Side-chain changes in a minibinder for a bacterial lipoyl-binding domain

The target is a bacterial lipoyl-binding domain-containing protein, or possibly one domain of it: MTSTPLLMPQLGNEITEAEVTEWLKQPGDTVEKDELVVIITTTKMSMELEAPAAGKLGEILVPEGELAEVGAALTMIESR

The starting binder has 77 residues: SLAEAELKILIFEFRERVKREAEKFKGQGEPSELEKLLFVKDQLKYFREEMKKIPGVTKRLLRRFLLQLVQLILGFH

Structure prediction before any mutation:
Amino acid sequence: MTSTPLLMPQLGNEITEAEVTEWLKQPGDTVEKDELVVIITTTKMSMELEAPAAGKLGEILVPEGELAEVGAALTMIESR
Amino acid sequence: SLAEAELKILIFEFRERVKREAEKFKGQGEPSELEKLLFVKDQLKYFREEMKKIPGVTKRLLRRFLLQLVQLILGFH
Repeated sequence: MTSTPLLMPQLGNEITEAEVTEWLKQPGDTVEKDELVVIITTTKMSMELEAPAAGKLGEILVPEGELAEVGAALTMIESR
Repeated sequence: SLAEAELKILIFEFRERVKREAEKFKGQGEPSELEKLLFVKDQLKYFREEMKKIPGVTKRLLRRFLLQLVQLILGFH
């Protein structure tokens, strides 16, 4: 059992936070590595983040509409 | 579809709201990056609440317009 965090990415020197705009997967959903799982929005753009590993999507740590800092875990992917 | 037509109307009306809110915001000096992000968050919150009043809007339908919606908000920062 391995837990891999999905982290808010570094998108530029002056971008330190982003809004979690829409979760495309829910806890318990099976995901493949690189599958799109969440949309985030910065002051400059919106982007889709990919699953860092295959597994099951764990608990949502930052819900839709909330801000997260770069490096914060947004969810965990639970792998065997 | 009826939900798509209503969503387009909401987006059209939302543009005027964002413009009005941005003018109040920017009239108070140069905003920080955090203040800009909070503006984005607040506009998206408003849009989500209004969208919930439209029956039949799926996440798939919303995704078709999400880039347009974000670009609308970011265009007033």

The site spans target strands bearing E17, E19, T21, E22, I39 and T41, the loop from T42 to M45, and the stretch around E64 and L67. The binder meets it with helices 2 and 3. Each mutant is compared with the parent sequence, the best design so far, and its changes are kept only if it improves on that parent. All structures and binding effects here are computed predictions, not measurements.

What happens to predicted binding if we go with L67Q? It is roughly unchanged. Binder L67, on helix 3, has no steady contact, while glutamine hydrogen-bonds to target S46. Binder K41 also loses its contact with target E19, which may offset the gain.

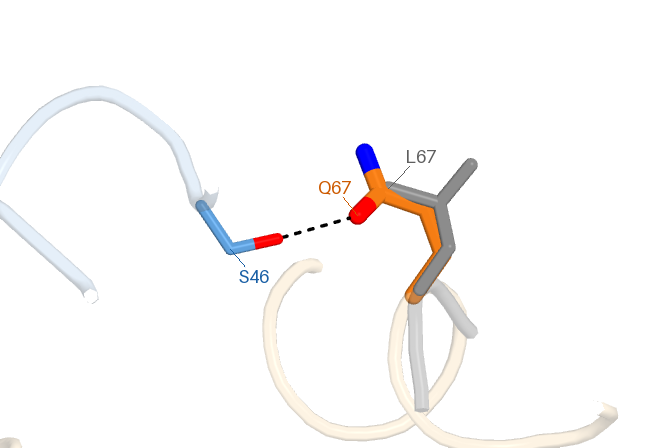
L67Q near target S46, with the old side chain in gray, the new one in orange and target residues in blue. Dashes in these pictures mark polar contacts in a single prediction; the text follows the consensus of the predictions, so the two can differ.

Do R48S and L74M together reduce the binder's affinity for the target? Yes, the predicted drop is large. On helix 2, R48 forms a salt bridge with target E19 and a hydrogen bond to the T21 backbone. On helix 3, L74 rests against target T43, K44 and M45. Serine is probably too short to replace arginine, and methionine may fit the loop less well, but their effects cannot be separated.

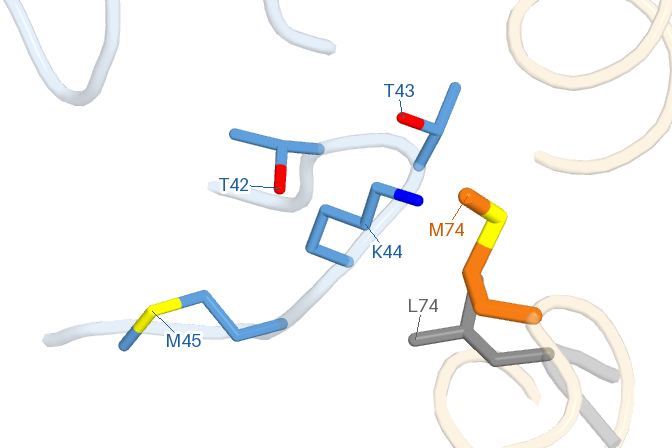
L74M laid onto the parent's pose, with target T42, T43, K44 and M45.

Is the K59R mutant a weaker or stronger partner for the target? Neither, by prediction. Arginine keeps this helix 3 position's salt bridge with target E64. The hydrogen bond to the target's W23 backbone disappears, as does the bridge from binder R63 to target E48, at little apparent cost.

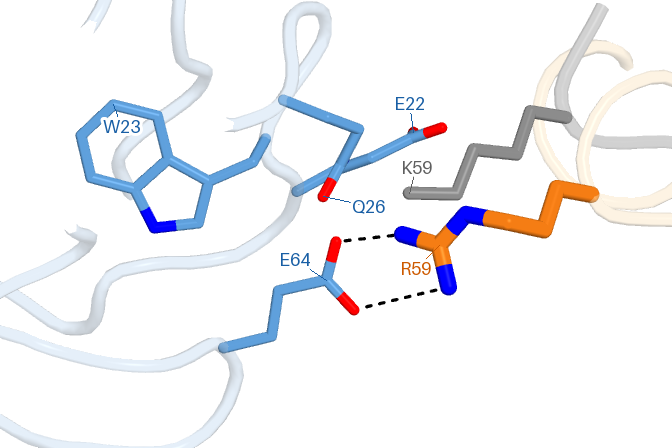
K59R with target E22, W23, Q26 and E64.

How would binding shift if the binder took on L66Q? It is expected to weaken. L66, on helix 3, lies against target T21 and I39. Glutamine is similar in size, but its polar amide probably suits those methyl-bearing side chains poorly.

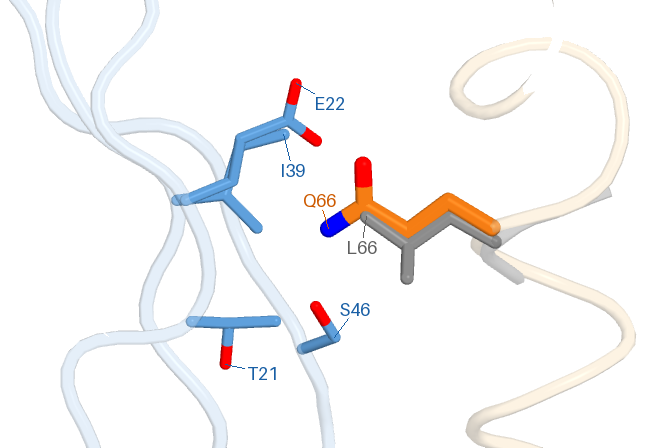
L66Q with target T21, E22, I39 and S46.

What happens if we go with L66W and L74E? Predicted binding gets much weaker, and the complex cannot be modelled reliably. Tryptophan may crowd target T21 and I39, while glutamate brings a charge to where leucine covers the T43 to M45 loop. Either could be responsible.

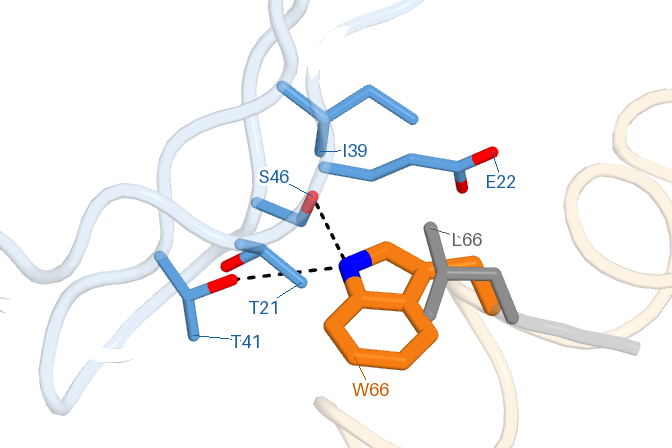
L66W with target T21, E22, I39, T41 and S46.

Does L44Y reduce the modelled affinity? Yes, sharply. L44, on helix 2, only grazes target E19 and T21. Light contact need not mean spare room, and the larger tyrosine ring may not fit between the proteins.

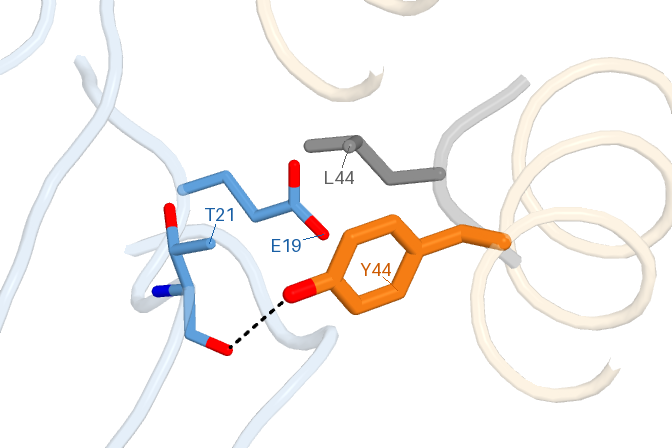
L44Y beside target E19 and T21.

Is the mutant with L37D and R63V a weaker or stronger partner? Far weaker, the prediction says. L37, on helix 2, nestles among target E17, A18, T42, T43 and L67, so aspartate would put a negative charge into a snug spot beside a glutamate. Valine on helix 3 cannot keep the salt bridge from R63 to target E48 and may no longer reach L24. Both changes may contribute.

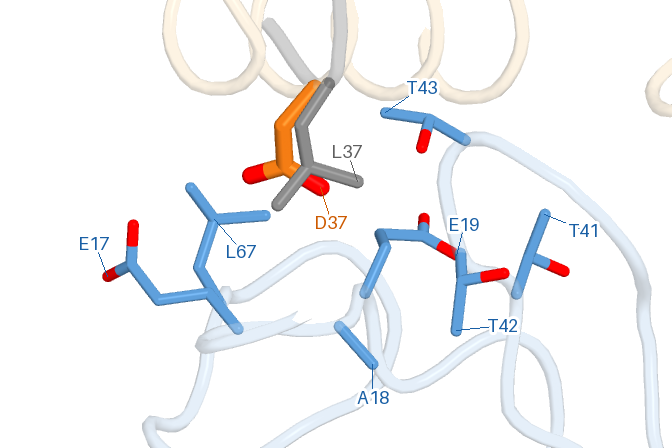
L37D laid onto the parent's pose, near target E17, A18, T42, T43 and L67.

How would binding shift with V70P? It is predicted to weaken. V70 sits against target T41 and S46. Proline lacks the backbone hydrogen a helix uses for bonding, so it may distort helix 3 where it meets the target.

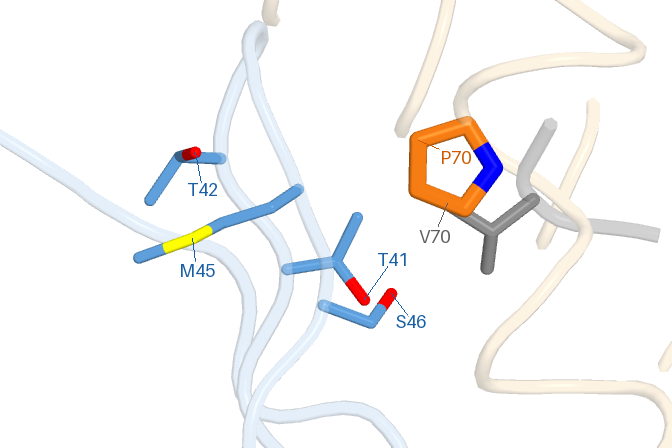
V70P with target T41, T42, M45 and S46.

What happens if we go with L74Y? Computed binding gets much weaker. Leucine fits against target T43, K44 and M45, whereas the tyrosine mutant has no dependable placement. A rigid ring with a polar tip may be too bulky for this loop.

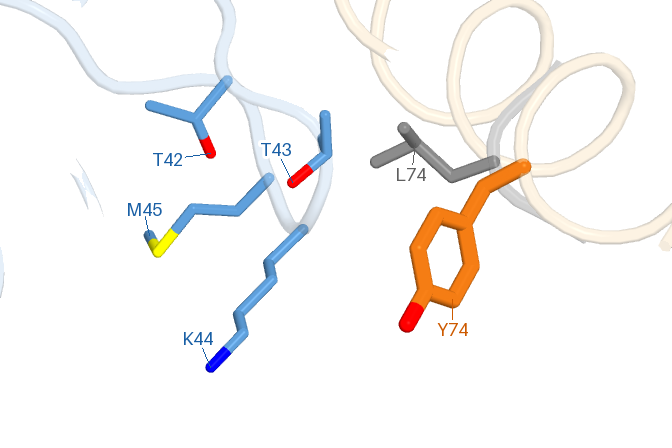
L74Y with target T42, T43, K44 and M45.

Do L34K and L37H reduce the predicted affinity? Yes, greatly. L34, on helix 2, only brushes target E17, whose charge ought to suit lysine. Suspicion therefore falls on the polar histidine ring in the closely surrounded place of L37, though neither change is tested alone.

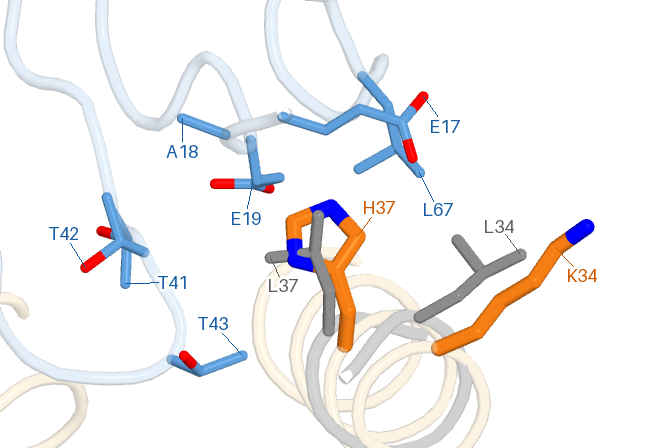
L34K and L37H laid onto the parent's pose, near target E17, A18, T42, T43 and L67.

Is the mutant with I11L and F12A a weaker or stronger partner? Apparently neither, as modelled. Neither helix 1 position engages the target before or after. Binder K59, L66 and V70 lose contacts with target W23, I39 and S46, respectively, without evident penalty.

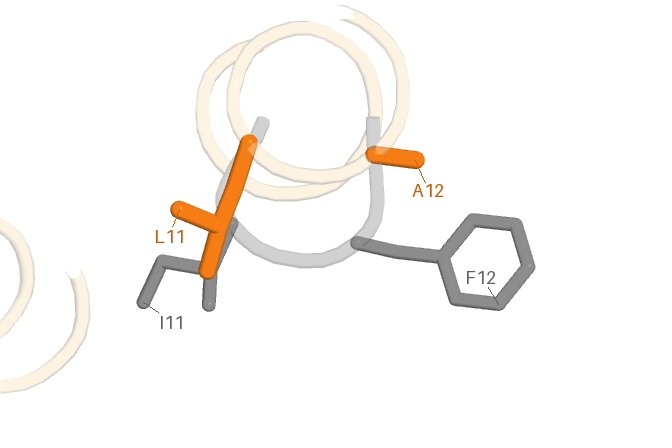
I11L and F12A, with no target residue close enough to draw.

How would binding shift if the binder took on L34R? It is predicted to strengthen. Where leucine hardly reaches target E17, the long, positive arginine forms a salt bridge, which probably explains the gain. Binder H77 also picks up a contact with target T43. L34R joins the parent sequence.

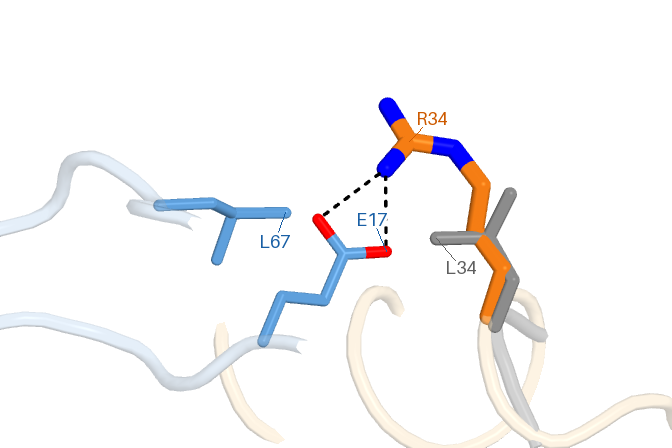
L34R with target E17 and L67.

What happens if we go with L37V and K41S? Expected binding gets far weaker. Both changes shorten helix 2 side chains. Valine may underfill the space between target A18, T43 and L67, and serine lacks the long stem that K41 lays across target E19 and L67. Each one's share of the loss is unknown.

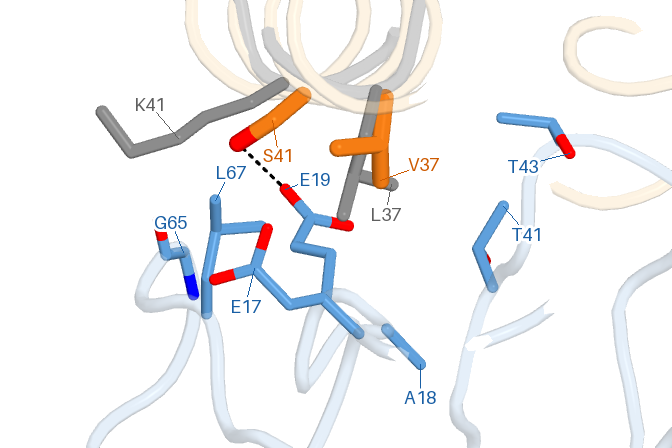
L37V and K41S near target E17, A18, E19, T43 and L67.

Do R34V and L66F reduce the computed affinity? Yes, by a wide margin. Valine gives up the salt bridge with target E17, and phenylalanine may be too broad for leucine's place against target T21 and I39. The pairing leaves open whether the ring alone is tolerated.

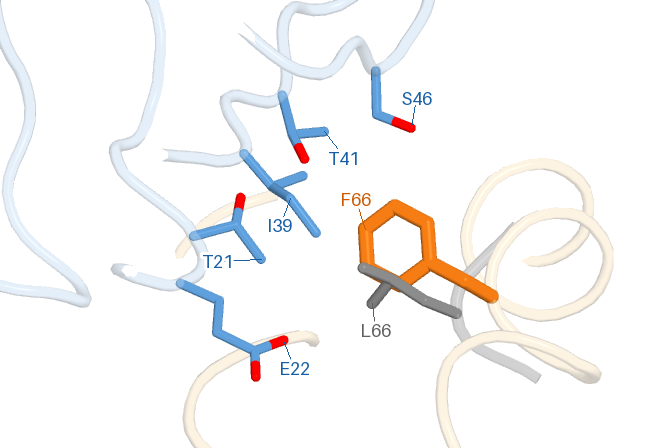
L66F with target T21, E22, I39, T41 and S46.

Is the L62R mutant a weaker or stronger partner? Much stronger, by prediction. L62, on helix 3, makes no lasting contact, but arginine forms a salt bridge with target E64, and binder R63 gains one with target E22. Binder K59 releases target W23 and E64, binder L66 leaves target I39, and binder E33 approaches the like-charged target E14. The new charge pairs seem to outweigh these costs. L62R is carried forward.

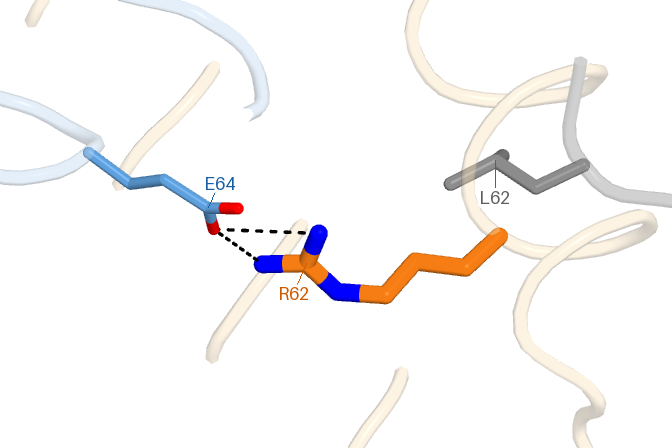
L62R beside target E64.

How would binding shift with R63H? It is not expected to shift. In this parent, R63 touches target E22 and I39 and forms a salt bridge with E22. Histidine still touches that glutamate and hydrogen-bonds to it, which may be compensation enough. The parent keeps R63.

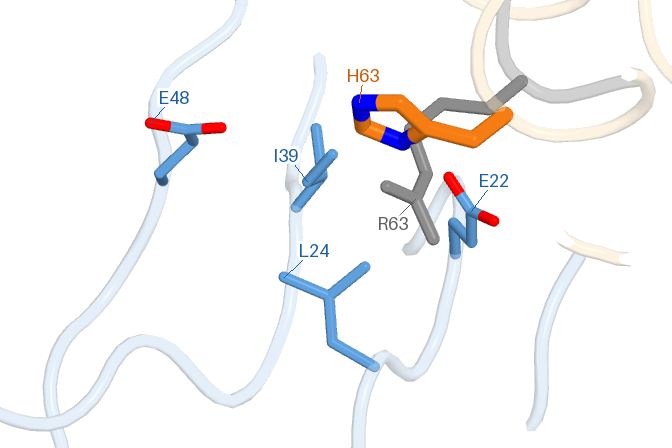
R63H with target E22, L24, I39 and E48.

What happens if we go with F12A and H77L? Predicted binding improves. Neither position 12, on helix 1, nor position 77, at the chain's end, holds a steady target contact before or after. Binder E33 is no longer close to target E14, perhaps easing repulsion, but direct contacts do not explain the gain or show which change matters. Both join the parent sequence.

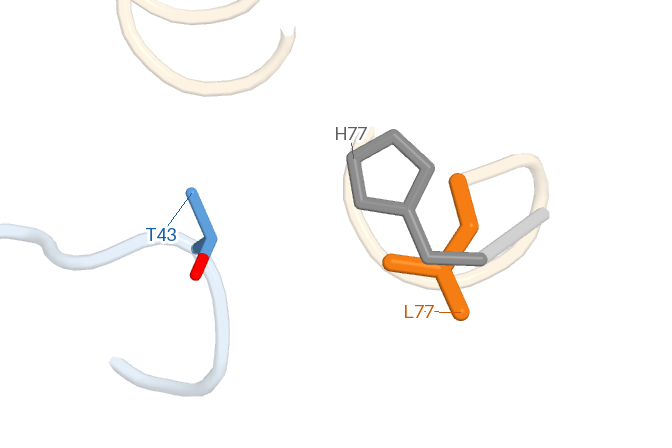
H77L with target T43.

Does L72I reduce the modelled affinity? No, it leaves it about as is. Neither of these similar hydrophobic side chains engages the target from this helix 3 position, and L72 stays.

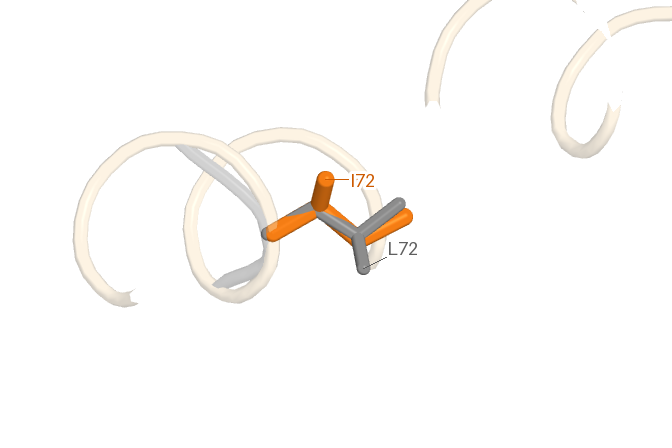
L72I, with no target residue close enough to draw.

Is the L38I mutant a weaker or stronger partner? Neither, it appears from the prediction. Both side chains just skim target L67 from helix 2. Binder K36 no longer lies near the like-charged target K44, but no clear benefit follows, and L38 stays.

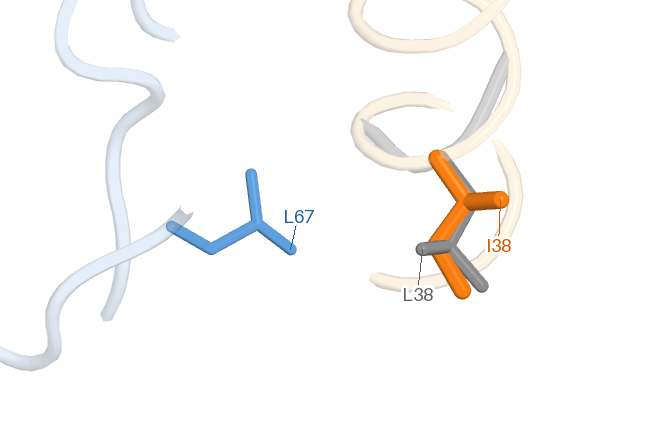
L38I beside target L67.

The best design carries F12A, L34R, L62R and H77L, has a confidently modelled interface, and is predicted to bind far better than the start: SLAEAELKILIAEFRERVKREAEKFKGQGEPSEREKLLFVKDQLKYFREEMKKIPGVTKRLRRRFLLQLVQLILGFL

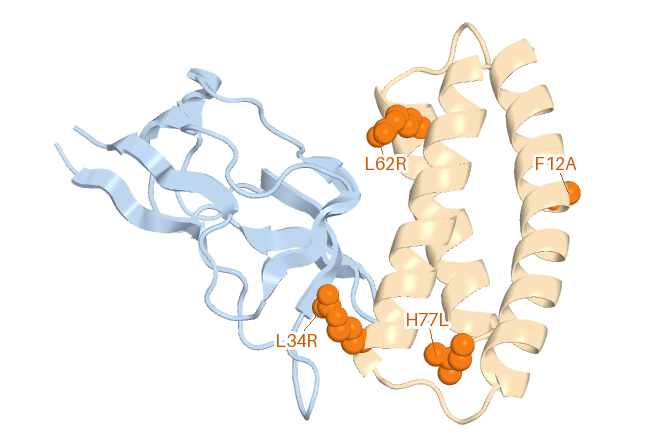
The whole final complex, with the target in pale blue, the binder in pale orange and side chains that differ from the start as orange spheres.

The predictions favor a binder that combines aliphatic contacts with arginines aimed at the target's glutamates. Binder L37 fills the space by target A18, T43 and L67, binder V70 meets target T41, and binder L74 covers the target's T43 to M45 loop. Leucine is also preferred at binder positions 44 and 66, although neither has a steady target contact in the final model. Around these, binder R34 pairs with target E17, R48 with E19 and E64, R62 with E64, and R63 with E22, where a hydrogen-bonding histidine serves about as well. Binder K41 lies across target E19 and L67.

The predictions argue against tyrosine at binder position 44 or 74, glutamine at 66 and proline at 70. They also caution against a smaller, polar or acidic residue at 37 and against shortening K41 or R48, though that evidence comes only from paired changes.